Student: A phenylalanine on a helix stands out in this site on the MmcQ/YjbR family DNA-binding protein from Maritalea.

The target sequence is: MLSREEFEAYCFALPHTTHVVQWGNASVFKIGGKIFAIYSRWDTEDKDIISFKASDDSFRILPEQTGIAPAKYLARAKWVQVNEDAGWSAEDFHAYIENAYKIVFAKLPKKVKDTL

The starting nanobody is: QVQLQESGGGLVQAGGSLRLSCAASGSISDTATLTWYRQAPGKQREWVATMRHSGSIRYASSVEGRFTLSRDNAKNTVYLQMNSLKPEDTAVYYCNLFQDFESYWGQGTQVTVSS

Predicted complex (target, then binder):
């Protein structure tokens, strides 16, 4: 599981990202004003979770793994959440966060892309 | 395509200072991000600090207030000024350049802080 600091460091390294703390204490990263990844403690078991925008295929497949579920309030937007029980490496988190960034970036209006 | 060279490591007494350099050559993007990592023997690589091309900087909590990033754009070089060094800062320090979703790594420079 990435720590909050490691999550923020990776998201900060991606081009043109912005950061805000919202919804109590969730660490929220955006590209072009659109959220792509969130670090939070929304689970009642007090576990950290990382939530991110998923591809259509990842949204269907990933929740079959232990520790991975559709993000409850973001499931219609095809978000997943991952906790420590998934046993993911830092590299696994980086790959899916990067893909989330790319999915959201690709959908940005051209005018927004041009200002970045 | 991008090459990185760290320098400036060495042996220093606790409370002392060192300045590390990361010199970059090759095709450097205007979205490139430079990060320092460190790795102590038997430990996982640890994030230290990151500078975006825009000049925005973040530090790990363990080094904030003691370490300072700066750059010389004419030389394509980023500096890590390390003050108030502690034995727990002993590690090999690596610079990483992240651009176009690829990482480029230097070979590392050893920093040893004696008590």
């Amino acid at each position: 599981m990435l720590s909050r600091e490691e999550f923020e460091a990776y998201c900060f390294a991606l081009p043109h990202t912005t950061h805000v703390v919202q919804w109590g204490n969730a660490s929220v990263f955006k590209i072009g004003g659109k959220i792509f990844a969130i670090y939070s403690r929304w689970d009642t078991e007090d576990k950290d979770i990382i939530s991110f925008k998923a591809s259509d295929d990842s949204f269907r497949i990933l929740p079959e793994q232990t520790g991975i579920a559709p993000a409850k309030y973001l499931a219609r937007a095809k978000w997943v959440q991952v906790n420590e029980d998934a046993g993911w490496s830092a590299e696994d988190f980086h790959a899916y966060i990067e893909n989330a960034y790319k999915i959201v970036f690709a959908k940005l209006p051209k005018k927004v892309k041009d200002t970045l | 395509q991008v090459q990185l060279q760290e320098s400036g490591g060495g042996l220093v007494q606790a409370g002392g200072s060192l300045r590390l350099s990361c010199a970059a050559s090759g095709s450097i993007s205007d979205t490139a991000t430079l990060t320092w990592y460190r790795q102590a023997p038997g430990k996982q690589r640890e994030w230290v600090a990151t500078m975006r091309h825009s000049g925005s900087i973040r530090y790990a909590s363990s080094v904030e207030g003691r370490f300072t990033l700066s750059r010389d754009n004419a030389k394509n070089t980023v500096y890590l000024q390390m003050n108030s060094l502690k034995p727990e800062d002993t590690a090999v320090y690596y610079c990483n350049l992240f651009q176009d979703f690829e990482s480029y790594w230097g070979q590392g420079t050893q920093v040893t802080v004696s008590s």

How do they meet?

Tutor: Every structure and outcome here is computed, with no experimental confirmation. Numbering runs sequentially along each chain, without an antibody scheme. Your phenylalanine, target Phe12, is surrounded by the binder's CDR2 residues Thr50, Arg52, Ser56 and Arg58. CDR1 meets target Ala13 and Pro15, CDR3 covers a patch around target Leu14, and the framework reaches target Glu5 and Ala9.

Student: What does the binder mutation Ser56Trp do in CDR2?

Tutor: Predicted affinity is lower, so serine stays. It rests against target Phe12, whereas the tryptophan candidate has no reliable binding arrangement. The large indole may be hard to accommodate there.

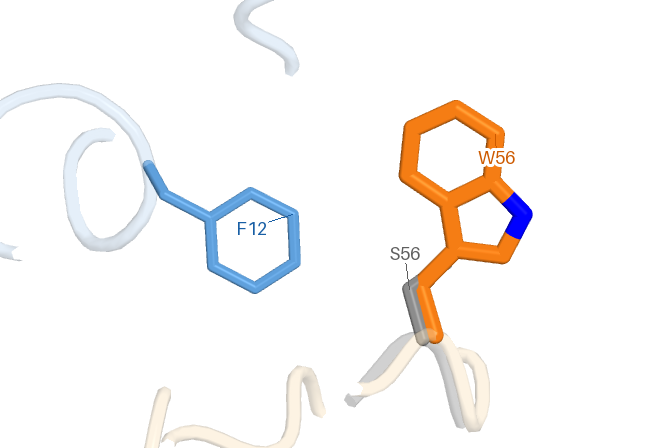
Ser56Trp beside target Phe12, with the old side chain gray, the new one orange and target residues blue. Throughout, dashed lines are the polar contacts of just the one model drawn; the discussion ignores those that don't recur across predictions.

Student: And Phe101Asp, in CDR3?

Tutor: That is predicted to be very harmful. The phenylalanine lies against target Leu14, Glu98, Tyr101 and Lys102, and with aspartate the binder's placement becomes uncertain. Losing the ring and putting a negative charge near Glu98 could both contribute.

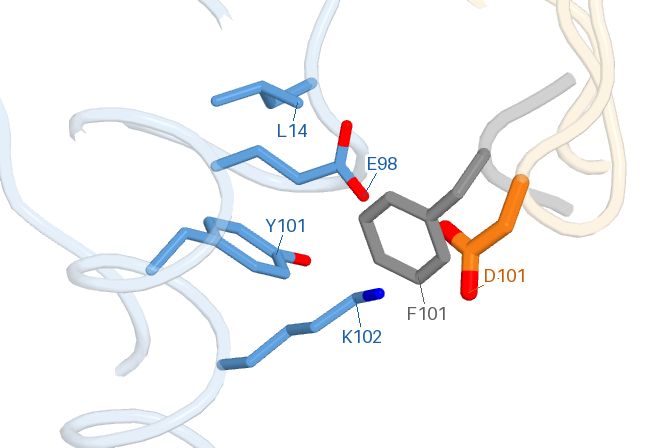
Phe101Asp laid onto the earlier design's pose, with target Leu14, Glu98, Tyr101 and Lys102.

Student: How does His53Tyr in CDR2 fare?

Tutor: It comes out ahead in the prediction and becomes the working design. Neither residue touches the target consistently, and binder Thr31 loses its contact with target Pro15, so the contacts don't explain the gain.

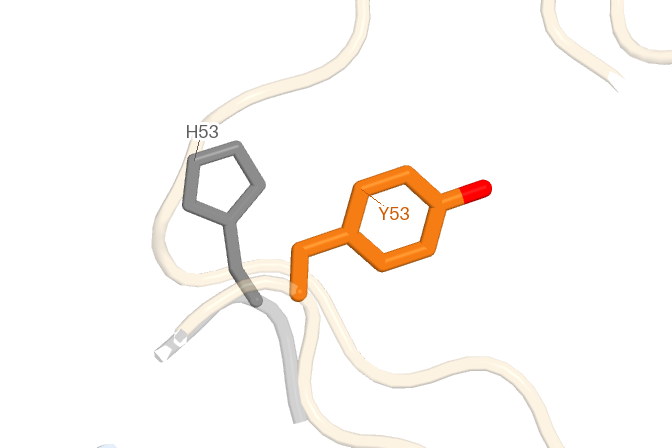
His53Tyr, with no target residue near enough to draw.

Student: What about Ile57Thr in the same loop?

Tutor: This candidate is predicted to bind better, and the mutation is kept. Both side chains only graze target Phe12. Binder Thr31 regains target Pro15, though any link to the mutation would be indirect.

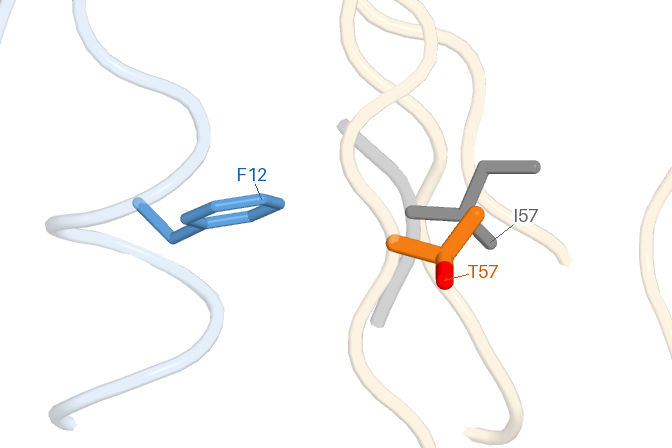
Ile57Thr near target Phe12.

Student: And Arg52Asn, also in CDR2?

Tutor: Predicted affinity is much lower. Arginine leans on target Phe12 and hydrogen-bonds to the backbones of Phe12 and Thr17, as well as the Thr17 side chain. Asparagine yields no dependable pose, probably because it is too short to span that network.

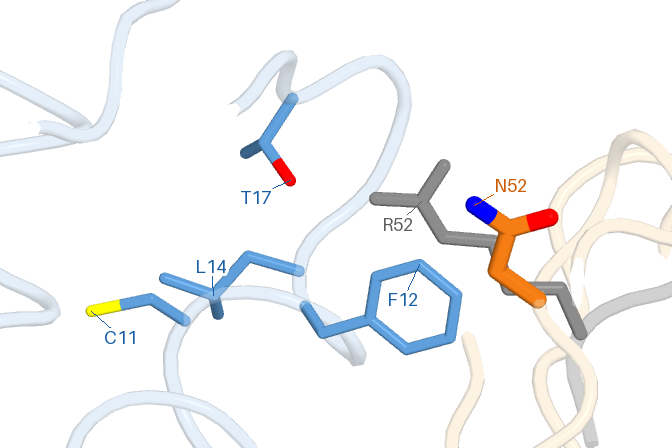
Arg52Asn with target Cys11, Phe12, Leu14 and Thr17.

Student: What happens with Phe101Leu?

Tutor: It falls far behind the working design in the prediction. Leucine keeps target Tyr101 and Lys102 but loses Leu14, Pro15 and Glu98, which the ring reaches here. In this background, it seems to cover too little of the patch.

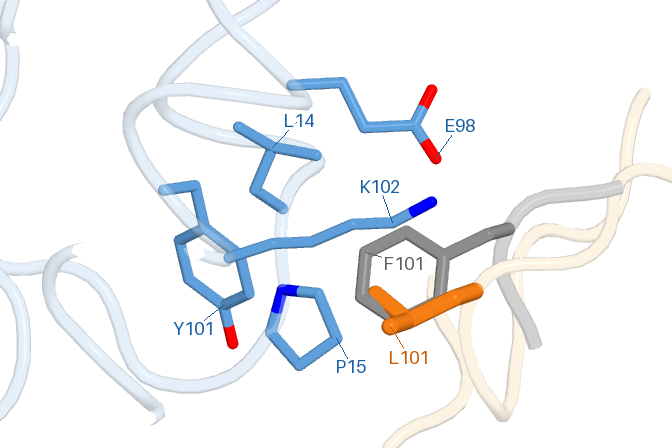
Phe101Leu with target Leu14, Pro15, Glu98, Tyr101 and Lys102.

Student: Suppose Ser56Gln comes together with Phe98Ile and Phe101Pro in CDR3?

Tutor: The combination is predicted to bind much worse and is dropped. Beforehand, binder Ser56 touches target Phe12, and both CDR3 phenylalanines touch target Leu14. Afterwards, the binder cannot be placed with confidence. Proline might distort the loop, but this candidate cannot separate the mutations' effects.

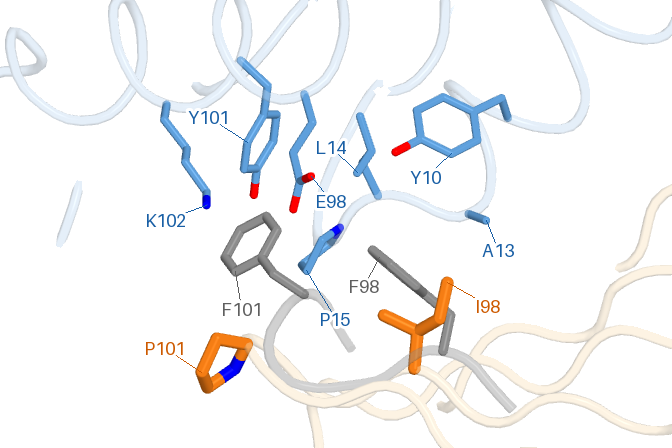
Phe101Pro and Phe98Ile with target residues including Ala13, Leu14, Glu98 and Tyr101.

Student: How about Phe101Gly?

Tutor: Predicted affinity is far lower. The ring's broad contact shrinks to a faint brush with target Glu98. Glycine has no side chain to cover the patch and may also loosen the loop.

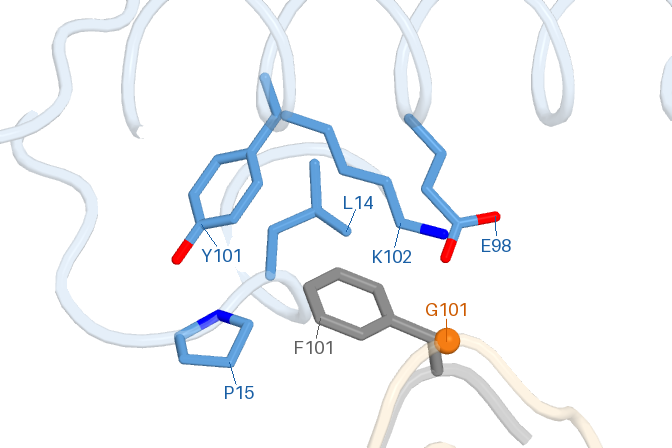
Phe101Gly with target Leu14, Pro15, Glu98, Tyr101 and Lys102.

Student: And Ser56Gln alone?

Tutor: It is predicted to be helpful and joins the working design. Like serine, glutamine sits against target Phe12, perhaps offering more surface without tryptophan's rigid bulk. That points to the CDR3 mutations as the likely trouble in the earlier combination.

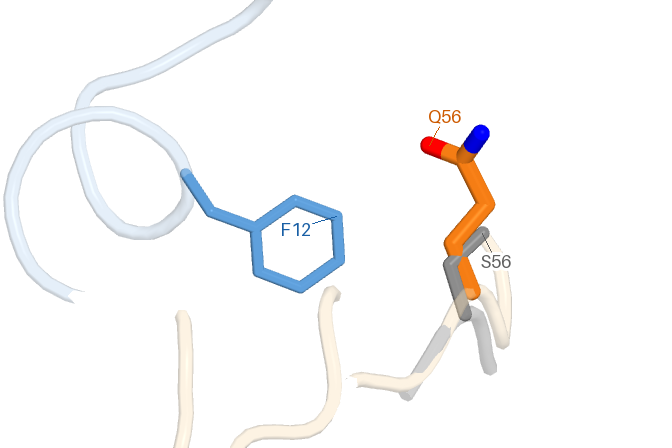
Ser56Gln beside target Phe12.

Student: What of Thr31His and Thr33Pro in CDR1, with Thr50Ser in CDR2?

Tutor: Together they come out far behind in the prediction. Binder Thr31 touches target Pro15, binder Thr33 hydrogen-bonds to the backbone of target Ala13, and binder Thr50 meets target Phe12. The candidate has no trustworthy pose. Proline cannot donate a hydrogen bond, but no single mutation can be blamed.

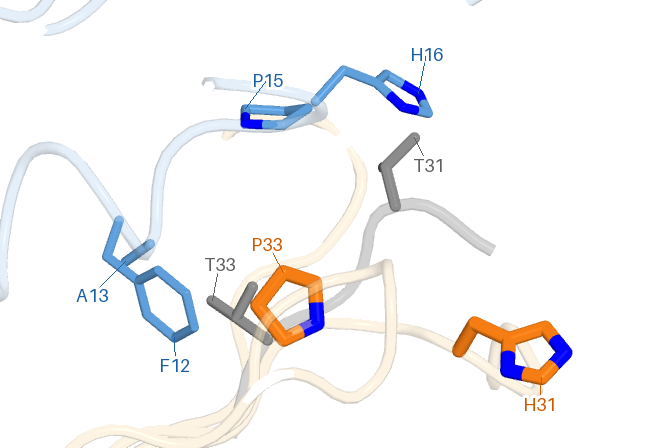
Thr31His and Thr33Pro laid onto the earlier design's pose, with target Phe12, Ala13, Pro15 and His16.

Student: Where does Phe101Ser land?

Tutor: It is predicted to bind worse, so phenylalanine stays. Serine forms hydrogen bonds with target Glu98 and Lys102 but gives up the ring's packing, including against target Leu14 and Tyr101. Those bonds must compete with water and apparently don't repay the loss.

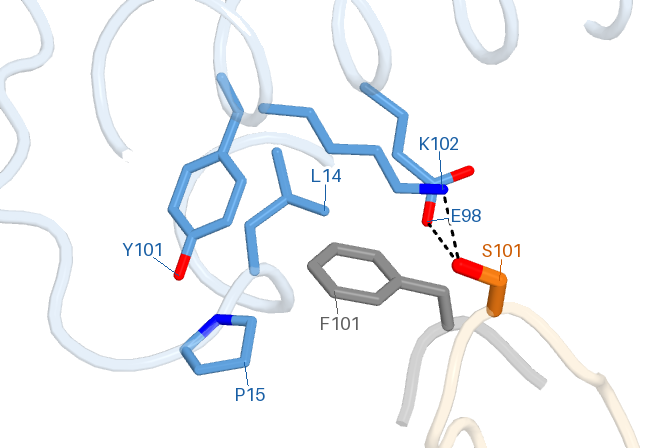
Phe101Ser with target Leu14, Pro15, Glu98, Tyr101 and Lys102.

Student: What about Thr33Ser in CDR1, with Phe98Leu and Glu102Gln in CDR3?

Tutor: Predicted affinity is higher, and all three enter the working design. Binder Ser33 preserves the packing and backbone hydrogen bond with target Ala13. Binder Leu98 meets Ala13, whereas phenylalanine there meets target Leu14. Binder position 102 has no lasting contact either way. The credit belongs to the set.

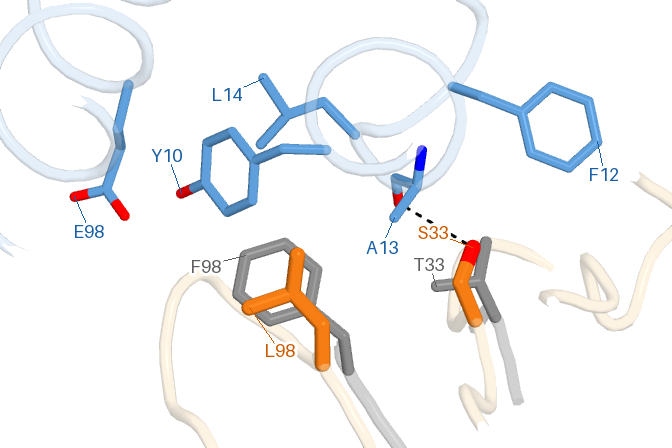
Phe98Leu and Thr33Ser with target Tyr10, Phe12, Ala13, Leu14 and Glu98.

Student: Back in CDR2, what does Thr57Lys do?

Tutor: It is predicted to be harmless but brings no gain, so threonine remains. Either residue merely skims target Phe12, and the added charge finds no evident partner.

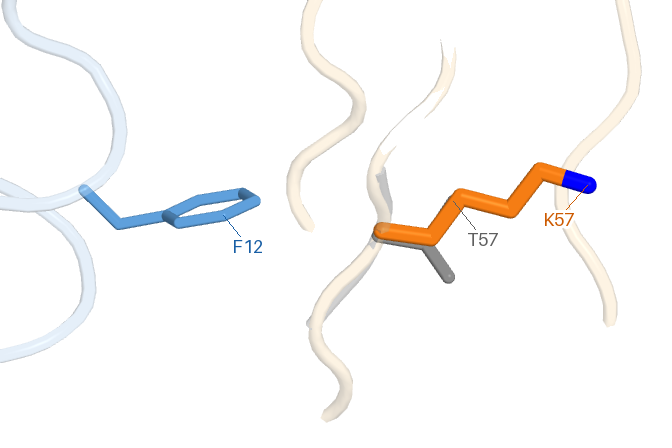
Thr57Lys near target Phe12.

Student: And Thr57Ile, restoring the original residue?

Tutor: The prediction is about level, and the working design keeps threonine. Contact with target Phe12 stays marginal. Threonine's earlier advantage doesn't reappear in this background, and the contacts don't say why.

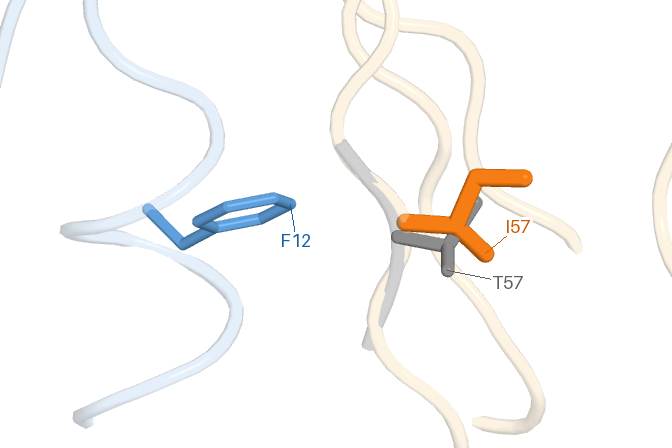
Thr57Ile near target Phe12.

Student: How does Arg52Lys compare?

Tutor: It comes out behind in the prediction. Lysine retains the packing and backbone hydrogen bond with target Phe12 but loses the bonds to target Thr17. Positive charge alone seems insufficient, since arginine's branched tip can donate hydrogen bonds across a wider span.

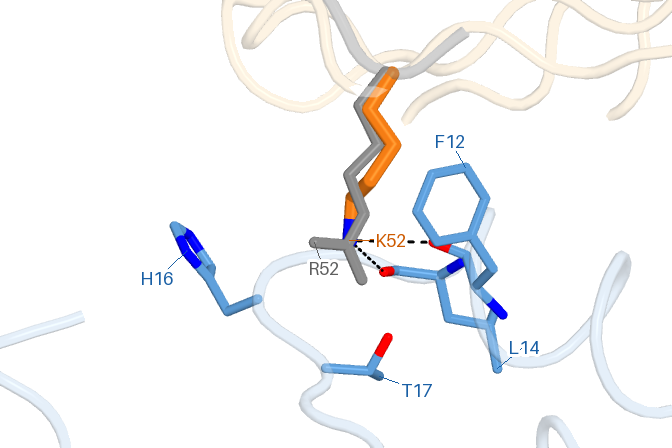
Arg52Lys with target Phe12, Leu14, His16 and Thr17.

Student: And Leu98Gly in CDR3?

Tutor: This candidate is predicted to bind far worse. Leucine nestles against target Ala13, while glycine makes no persistent contact. An unfilled gap or a floppier loop could account for that.

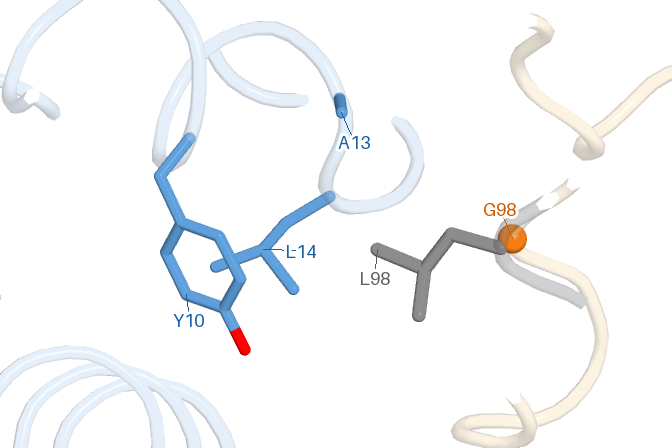
Leu98Gly with target Tyr10, Ala13 and Leu14.

Student: What follows from Ser33Asn in CDR1?

Tutor: Predicted affinity is much lower. Asparagine still touches target Ala13 and hydrogen-bonds to its backbone, so the contacts leave the drop unexplained. The space may suit only a small residue such as serine or threonine.

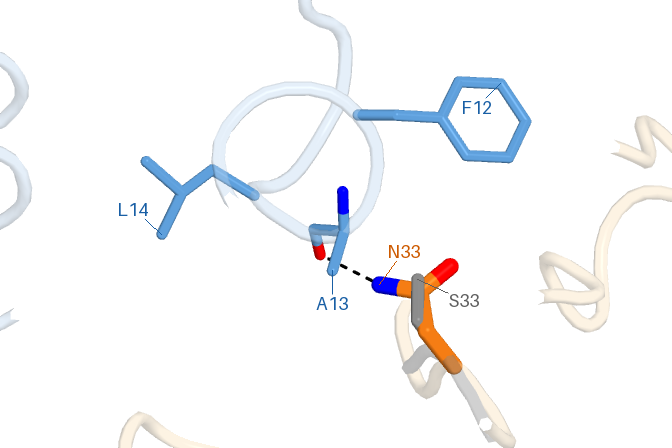
Ser33Asn with target Phe12, Ala13 and Leu14.

Student: What does Phe101Leu do in the current working design?

Tutor: This time predicted affinity is about unchanged, and phenylalanine is retained. Leucine holds target Glu98, Tyr101 and Lys102 but loses target Leu14, which binder Leu98 picks up. Binder Thr31 also loses target Pro15. Leu98 may be compensating, although other mutations also separate this candidate from the earlier one. A substitution's cost can depend on the surrounding sequence.

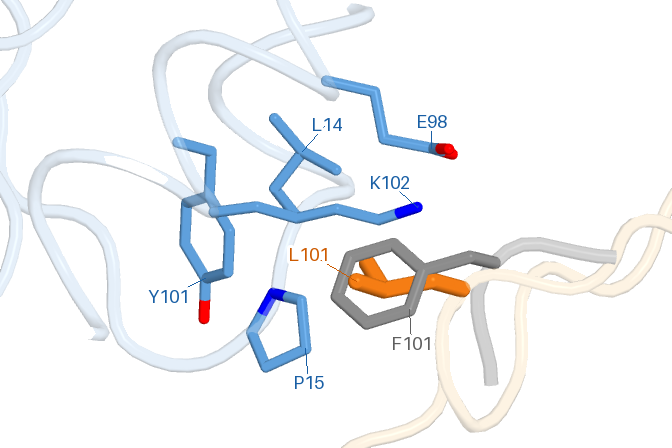
Phe101Leu with target Leu14, Pro15, Glu98, Tyr101 and Lys102.

Student: And Arg58Tyr in CDR2?

Tutor: That is predicted to be harmful. Arginine forms a salt bridge with target Glu8, lies against Phe12 and hydrogen-bonds to His19. Tyrosine touches Glu8 and Phe12 and hydrogen-bonds to Glu8, but the charge pairing and His19 bond are gone, which probably explains the cost. Elsewhere, binder Thr50 gains contact with target Ala13, and binder Thr31 loses target His16.

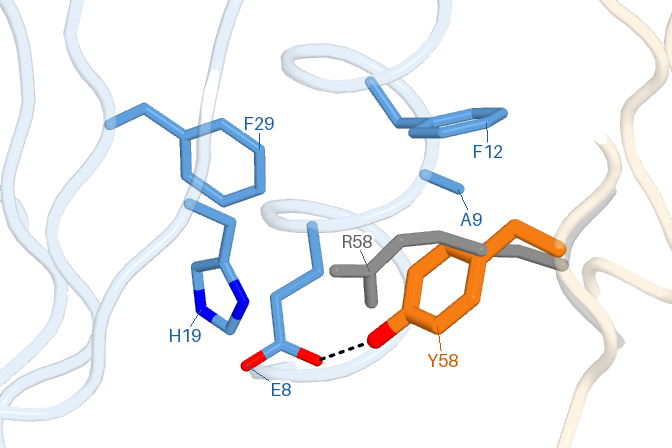
Arg58Tyr with target Glu8, Ala9, Phe12, His19 and Phe29.

Student: Which design is best overall?

Tutor: The one carrying Thr33Ser, His53Tyr, Ser56Gln, Ile57Thr, Phe98Leu and Glu102Gln. It is predicted to bind far better than the starting nanobody, with a confidently modelled interface.

Its sequence is: QVQLQESGGGLVQAGGSLRLSCAASGSISDTASLTWYRQAPGKQREWVATMRYSGQTRYASSVEGRFTLSRDNAKNTVYLQMNSLKPEDTAVYYCNLLQDFQSYWGQGTQVTVSS

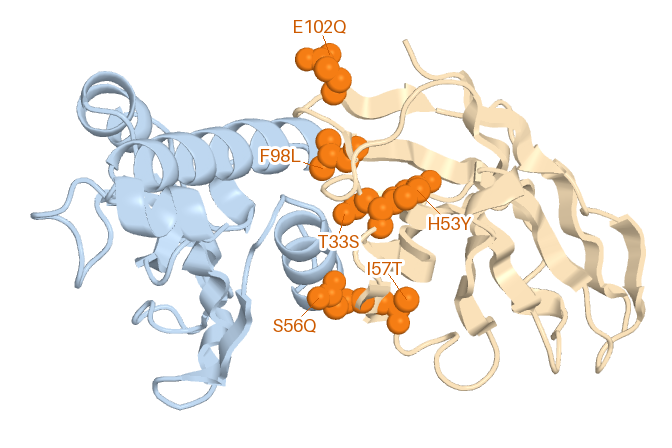
The final complex, with the target pale blue, the binder pale orange and side chains that differ from the start as orange spheres.

Student: So what does this target want from a binder?

Tutor: The predictions favor enclosing target Phe12 with binder Thr50, Gln56, Arg52 and Arg58. The arginines add polar contacts, Arg52 to target Thr17 and the Phe12 backbone, and Arg58 to target Glu8 and His19. At target Ala13, they favor a small hydroxyl side chain at binder position 33 and a hydrophobic one at 98. Binder position 101 suits phenylalanine against target Leu14, Glu98, Tyr101 and Lys102, with leucine tolerated in only one background.

Binder Thr31, Trp47 and Ser61 complete the modelled interface, though none is varied alone. Binder Tyr53 is favored without a clear contact, and position 57 is fairly permissive. The predictions argue against tryptophan at binder position 56, asparagine at 33, glycine at 98, small or polar residues at 101, and giving up either arginine.